# Side-chain swaps in an antibody Fv against phosphoribosyl-ATP pyrophosphatase

The target was phosphoribosyl-ATP pyrophosphatase from a Planctomycetales bacterium: MNESLQVLRRLANVIDQRYRQRPPDSYTTLLFNSGPENIVAKFSEEAAELVEAAREEKGPQGAGRAERVRDEAADVLFHLLVLLRDAQVPLDDVCQELVRREGQSGLTPPPPSDPS

The starting Fv had a heavy chain (HC) and a light chain (LC), each numbered sequentially: VH: QVQLQQSDAELVKPGASVKISCKASGYTGIMLFLHWVKQKPEQGLEWIGYINLNTGRAKYNEKFKGKATLTADKSSSTAYMQLNSLTSEDSAVYFCKMIPSPYWGQGTTLTVSS VL: DIVMTQSQKFMSTSLGNRVSVTCKASQNVPTLLAWFQQKPGQSPKTLIYSVSRRASGVPDRFTGSGSGTDFTLTINNVQSEDLAEYFCQQETLDGLTFGGGTKLEIK

Backbone model:
């Protein structure tokens, strides 16, 4: 697959190693050691920061809006992967659920363009 | 191999402002947080706040809101702390500390004197 | 906010002895407790993290223990280079808090 999507798989693998090994100089270790309630709270905080960046209602306006949304989204993806690992949910399982929703298998024709 | 290099000592007058830098090198992790700590002789250590070098977002100890402003330059992996309206109470050694690194910066001594 | 208390401000001991530095937290801090050493005019040096894990390069004579709100740094076979101040530190996602320090003198 393309290189940019593979970074998510590599990151998930690194996070799994951090979960198992708990090296002392890793921020990921700090997250896992803080426990599930703090992992959830941190994800909520990062999600709110992304929402704020996307809204831009009270922030400065400039050439940096897209960059700020990109940077906050990267933090959200990272914290989502930590949350998934703590909950014992592999990234591949999440992806397979999305693949299942796309599925067109069976005896029926291709899905209608406008289902209800 | 992680190194935190802080700017040189400062001697300043009351009422002025100062900006202290901390440049991180040798760090390879994806998440980069840099904490600032104040140490006065015989008064111990105080946490000032941290900055996320990836996003530029800062969080402050309530005691230092209005006194300290944390900023960052992501391209140079450098954090900055500006201290405003200086008084003799701001005379201290200021350290940066990277989380999750076991290493501390070498310290920047600030002397506020008339 | 969590308050970290080191009730012993000053301790004196002899070479080869065993000494214990204590730290009490105002709330339960089971996994994010660290100890660091600071010598006069130097930067702090982390000795112990996660209550009991030694940082790389730290001699085996330094050990950390405790749980809940009560934590101890134990220095076995005290050496002359252990003349320093020792601090406990709580590290969270939301900040750092520090004990007041314990100065160790070696006679």

All structures were computed rather than measured, so every effect on binding should be read as a prediction.

(1) The first candidate combined HC F33Y, N52Y and I99L, which amounted to a large loss for predicted binding. In the starting design, HC F33 had rested against target Y27, HC N52 had hydrogen-bonded to target D75, and HC I99 had grazed target L30. The candidate could not be placed reliably on the target. A bulky tyrosine may have been unable to reproduce the asparagine's bond, but the swaps were not tested separately. The starting design remained the incumbent.

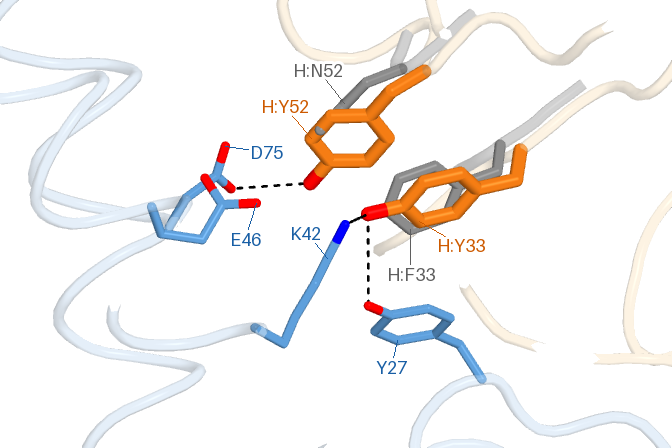
HC F33Y and N52Y, with old side chains in gray, new ones in orange, and target Y27, K42, E46 and D75 in blue. Each close-up shows one of several predicted models, with close polar atoms joined by dashes; only those that persist from model to model count as bonds in the text.

(2) With HC N54T, T55N and P100E, modelled binding became far worse. HC N54 had lightly touched target D71 and D75, HC T55 had lain against target D71 and E72, and HC P100 had met the target loop at D25 and S26. No dependable arrangement emerged for the new complex. Repulsion between the added glutamate and target D25 was one possible cause, and all three swaps were dropped.

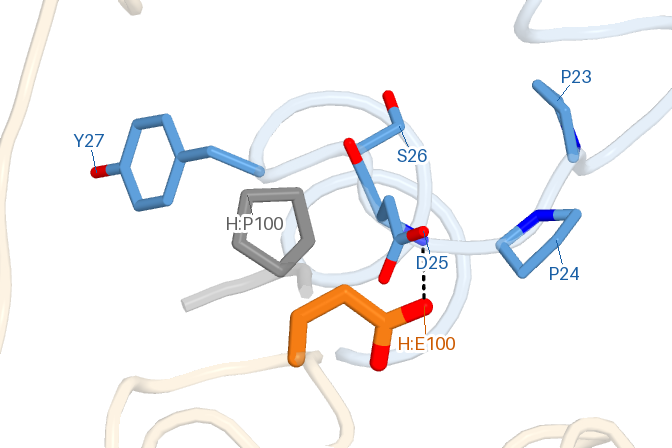
HC P100E beside target P23, P24, D25, S26 and Y27.

(3) The sequence containing HC F33D, Y50S and R57K was predicted to bind far more loosely and was set aside. HC R57 had formed salt bridges with target E52 and E72 and a hydrogen bond to the backbone of E49, while HC Y50 had only skimmed target K42 and E45. Lysine keeps arginine's charge but lacks its broad hydrogen-bonding group, and aspartate seemed a poor replacement for the ring beside target Y27. Without a trustworthy pose, both explanations remained inferences.

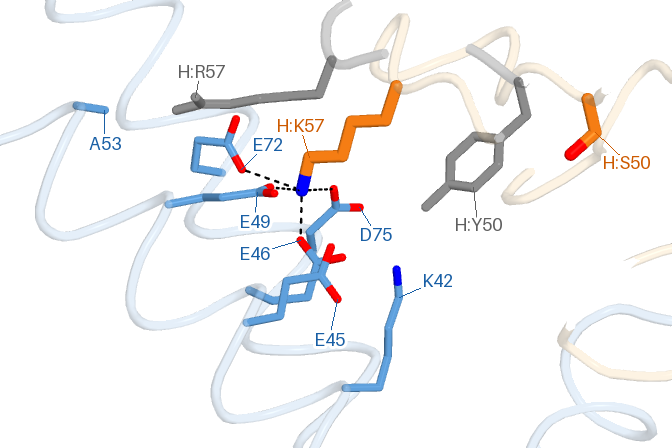
HC R57K and Y50S among target residues including K42, E45, E49 and E72.

(4) HC M31I alone appeared to be a non-event for predicted binding. Like the methionine, the isoleucine in this first heavy-chain loop sat against target Y27 and F78, suggesting that either hydrophobic side chain suited these aromatic rings. The incumbent kept its methionine.

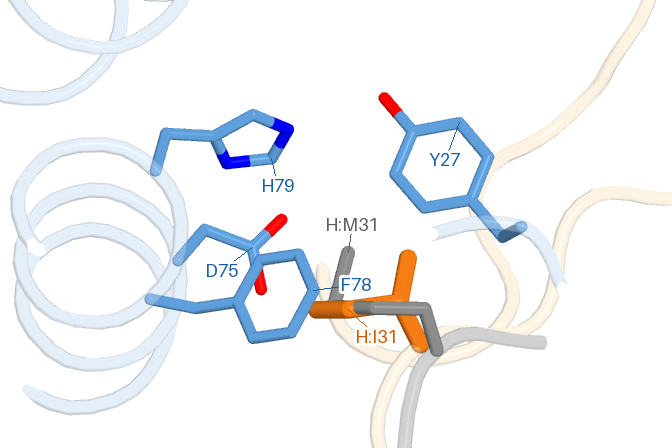
HC M31I with target Y27, D75, F78 and H79.

(5) When it came to HC M31D, computed binding fell sharply, and the swap was rejected. No credible placement of the Fv was obtained. Since isoleucine had been tolerated, the likely difficulty was putting a short, charged side chain against target Y27 and F78, where it would shed water and offer little nonpolar surface in return.

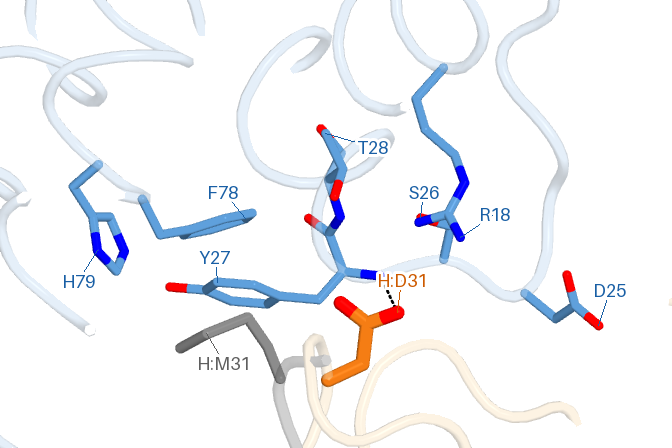
HC M31D with target residues including D25, Y27, F78 and H79.

(6) The candidate carrying LC L93W was expected to bind about as tightly as the incumbent. The leucine, in the third light-chain loop, had contacted target Y27, L30, L31 and K42. Tryptophan retained L30 and K42 but exchanged Y27 and L31 for S34 and N38. The larger side chain apparently shifted the contact without improving it, and leucine stayed.

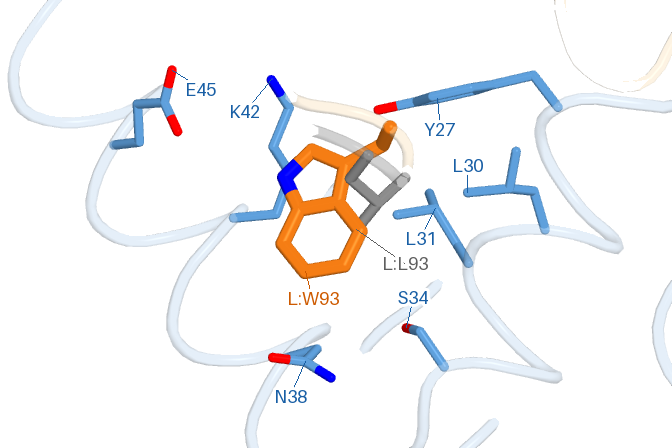
LC L93W with target Y27, L30, L31, S34, N38, K42 and E45.

(7) Pairing HC M31I with HC A58T was a loss for predicted binding. HC I31 lay against target Y27, D75 and F78, and LC R53 gained packing against target R22, while HC position 58 made no lasting contact before or after. These contacts did not explain the decline. Because M31I alone had been neutral, A58T or the combination was implicated, perhaps through the shape of the second heavy-chain loop. Neither swap was kept.

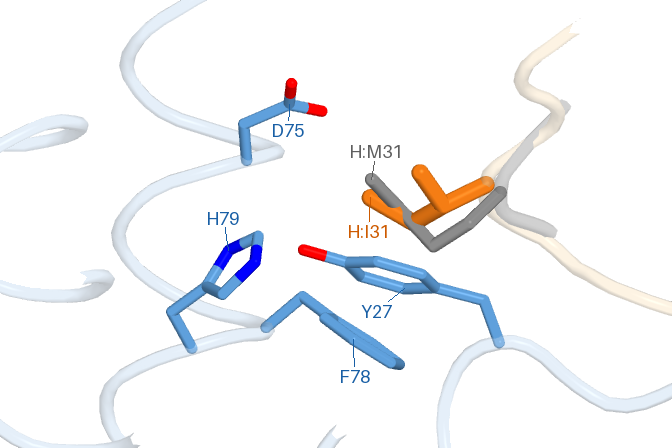
HC M31I alongside target Y27, D75, F78 and H79.

(8) With HC N52P and LC Y49F, modelled binding became much worse, leaving the incumbent in place. HC N52 had bonded to target D75, and the framework residue LC Y49 had leaned on target P24. The new pose was too uncertain to interpret. Proline cannot donate a hydrogen bond and restricts the backbone, which made it the likelier cause, although removal of the tyrosine hydroxyl could not be excluded.

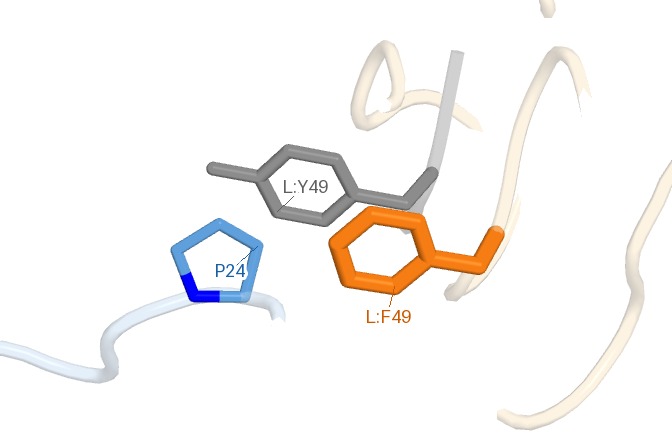
LC Y49F next to target P24.

(9) The sequence containing LC T31S bound with essentially unchanged tightness in the prediction. A faint contact with target N33 gave way to a faint one with target L30, as might be expected at the rim of an interface. LC R53 also lost its hydrogen bond to the backbone of target R22, at no evident cost. The swap was not carried forward.

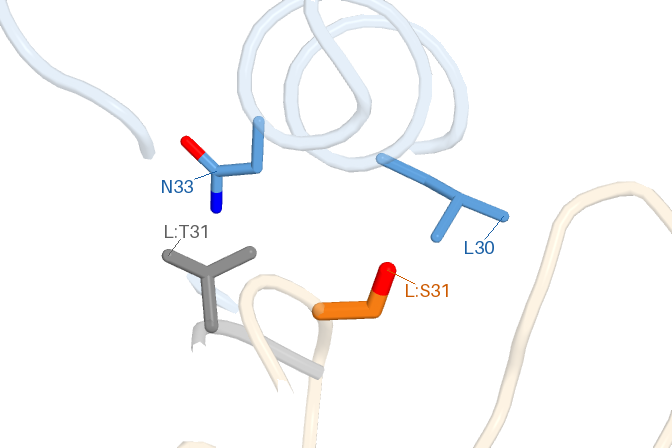
LC T31S near target L30 and N33.

(10) Taken together, HC R57Q, LC S50K and LC L93E were a heavy loss for predicted binding and were discarded. The complex had no well-defined geometry. Neutral glutamine could not have preserved the salt bridges from HC R57 to target E52 and E72, and glutamate put a charge where LC L93 had met target Y27, L30 and L31. Either could have mattered, as could the long lysine replacing LC S50, which had only brushed target N33.

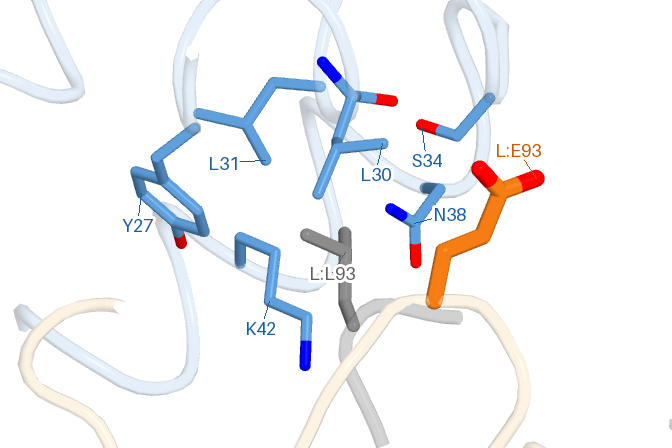
LC L93E with target Y27, L30, L31, S34, N38 and K42.

(11) In the case of HC I99V and LC L32N, computed binding improved, and the candidate became the incumbent. HC V99 grazed target L30 just as isoleucine had. LC N32 kept the leucine's packing against target L30 but lost that against N33, and HC K59 came near the like-charged target K42. The contacts thus offered no clear reason for the gain. An amide may have suited the partly polar surroundings better, but neither swap could be credited alone.

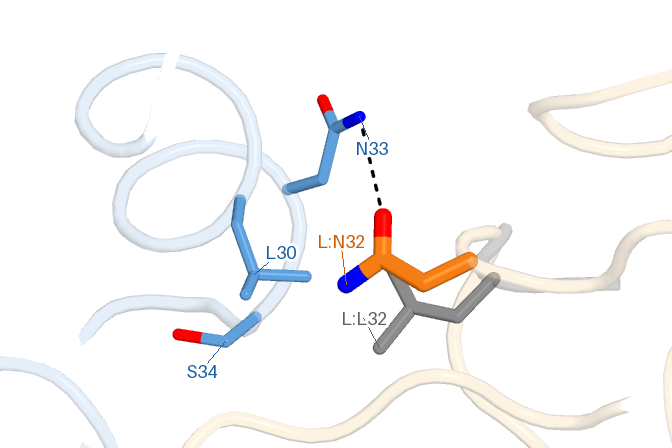
LC L32N beside target L30, N33 and S34.

(12) The sequence adding HC P100Q, HC P102R and LC P30N was predicted to bind more tightly, and all three swaps entered the incumbent. HC P100 had lain against target D25, S26, Y27 and L30. The glutamine packed against S26 and L30 and formed main-chain hydrogen bonds with the backbone of D25 and S26, plausibly helped by the backbone NH that proline lacks. HC P102 had made no stable contact, whereas arginine reached target P24 and engaged D25 through packing, a backbone hydrogen bond and a salt bridge. HC S101 and Y103 also gained contact with target D25, suggesting that the third heavy-chain loop had settled around this acid. LC N30 only skimmed target N33 and S34, while LC N32 and L93 lost their packing against target L30 and Y27, respectively. The share of each swap was unresolved.

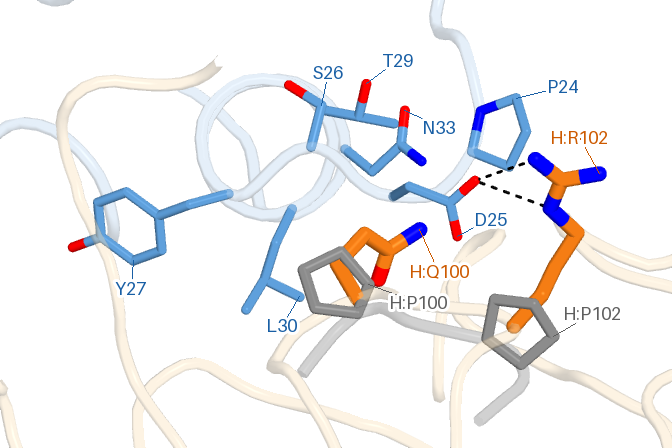
HC P100Q and P102R with target residues including P24, D25, S26 and L30.

(13) LC A55I proved a gain for predicted binding and was adopted into the incumbent. The alanine, in the second light-chain loop, had made no persistent contact, but isoleucine reached target P24. Its longer hydrocarbon side chain probably filled space beside the proline ring. Elsewhere, LC N30 settled against target S34, and LC N32 regained its packing against target L30 and hydrogen-bonded to that residue's backbone.

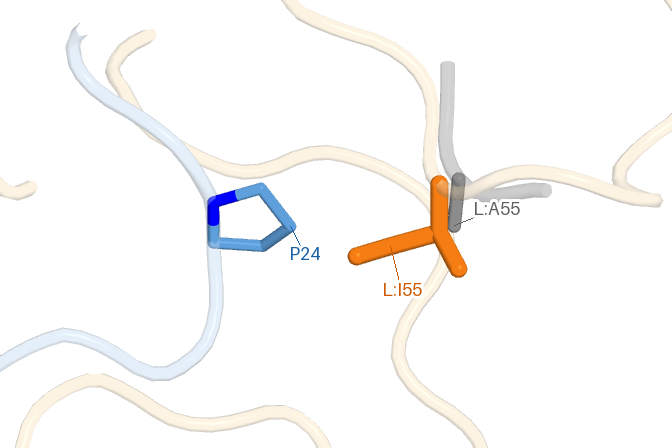
LC A55I next to target P24.

(14) With HC M31I, HC R102S and LC T31G, modelled binding weakened, and the incumbent stood. HC S102 still hydrogen-bonded to target D25 but lacked the arginine's salt bridge and packing. HC I31 kept target Y27 and F78 while losing D75, and LC G31 brushed target N33 as threonine had. Given the earlier neutrality of M31I alone, the missing charge pair was a reasonable, though unisolated, explanation.

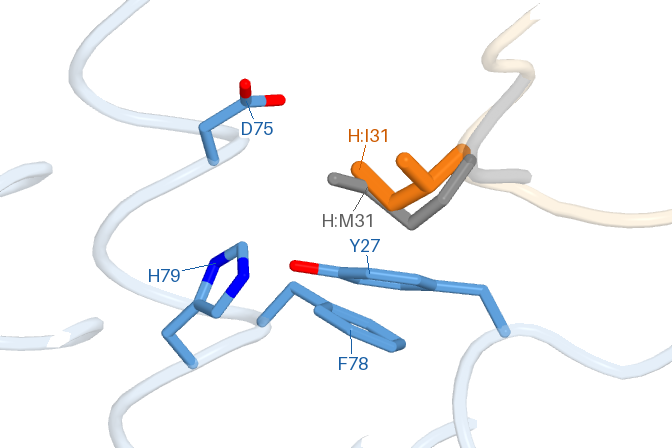
HC M31I shown with target Y27, D75, F78 and H79.

(15) The candidate containing HC I30R, HC T55L and LC D94P was predicted to bind far more loosely and was not retained. HC I30 had nestled against target L11 and F78, whereas arginine scarcely reached L11 and V14. HC L55 extended the threonine's contact with target D71 and E72 to D75, and LC P94 removed an acid from beside target E45. Meanwhile, HC N52 lost its bond to target D75, and HC R57 lost its bonds to target E52 and the E49 backbone, gaining a salt bridge with E46. New hydrogen bonds from LC N30 and T31 to target S34 and N33 evidently did not compensate. Lost hydrophobic packing and a disturbed polar network may both have contributed.

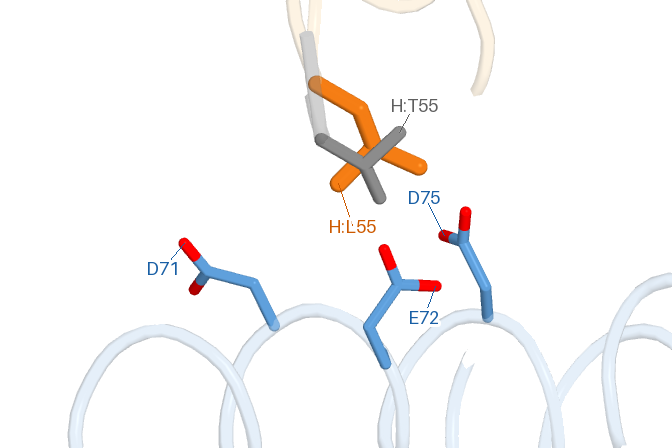
HC T55L with target D71, E72 and D75.

The best design overall was candidate 13, which carried HC I99V, P100Q and P102R with LC P30N, L32N and A55I. Its interface was modelled with confidence, and its predicted binding was far better than that of the starting Fv.

Its sequence was: VH: QVQLQQSDAELVKPGASVKISCKASGYTGIMLFLHWVKQKPEQGLEWIGYINLNTGRAKYNEKFKGKATLTADKSSSTAYMQLNSLTSEDSAVYFCKMVQSRYWGQGTTLTVSS VL: DIVMTQSQKFMSTSLGNRVSVTCKASQNVNTNLAWFQQKPGQSPKTLIYSVSRRISGVPDRFTGSGSGTDFTLTINNVQSEDLAEYFCQQETLDGLTFGGGTKLEIK

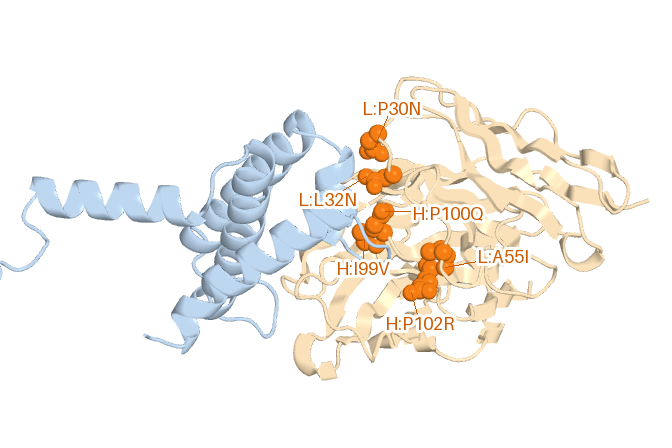
The whole final complex, with the target in pale blue, the binder in pale orange, and side chains that differ from the start as orange spheres.

The predictions favored a binder that matched each part of the target's surface. The hydrophobic patch of target L11, Y27 and F78 was served by nonpolar HC I30, M31 and F33, with isoleucine tolerated as a lone swap at HC 31. The acidic helical surface of target E49, E52, D71, E72 and D75 was met by a hydrogen-bonding asparagine at HC 52, a small threonine at HC 55, arginine at HC 57 and the framework lysine HC K74. Around target L30, N33 and S34, the preferred design placed a hydrogen-bonding amide at LC 32 and a hydrophobic residue at LC 93, where tryptophan offered no advantage over leucine.

At the target loop from R22 to S26, the predictions favored isoleucine at LC 55 alongside LC Y49 against target P24, an available backbone NH at HC 100, and arginine at HC 102 facing target D25. They most clearly disfavored aspartate at HC 31. On the weaker evidence of combined swaps, they also argued against charges at HC 30, HC 33 or LC 93, an acid at HC 100, threonine at HC 58, and replacement of HC N52, R57 or R102.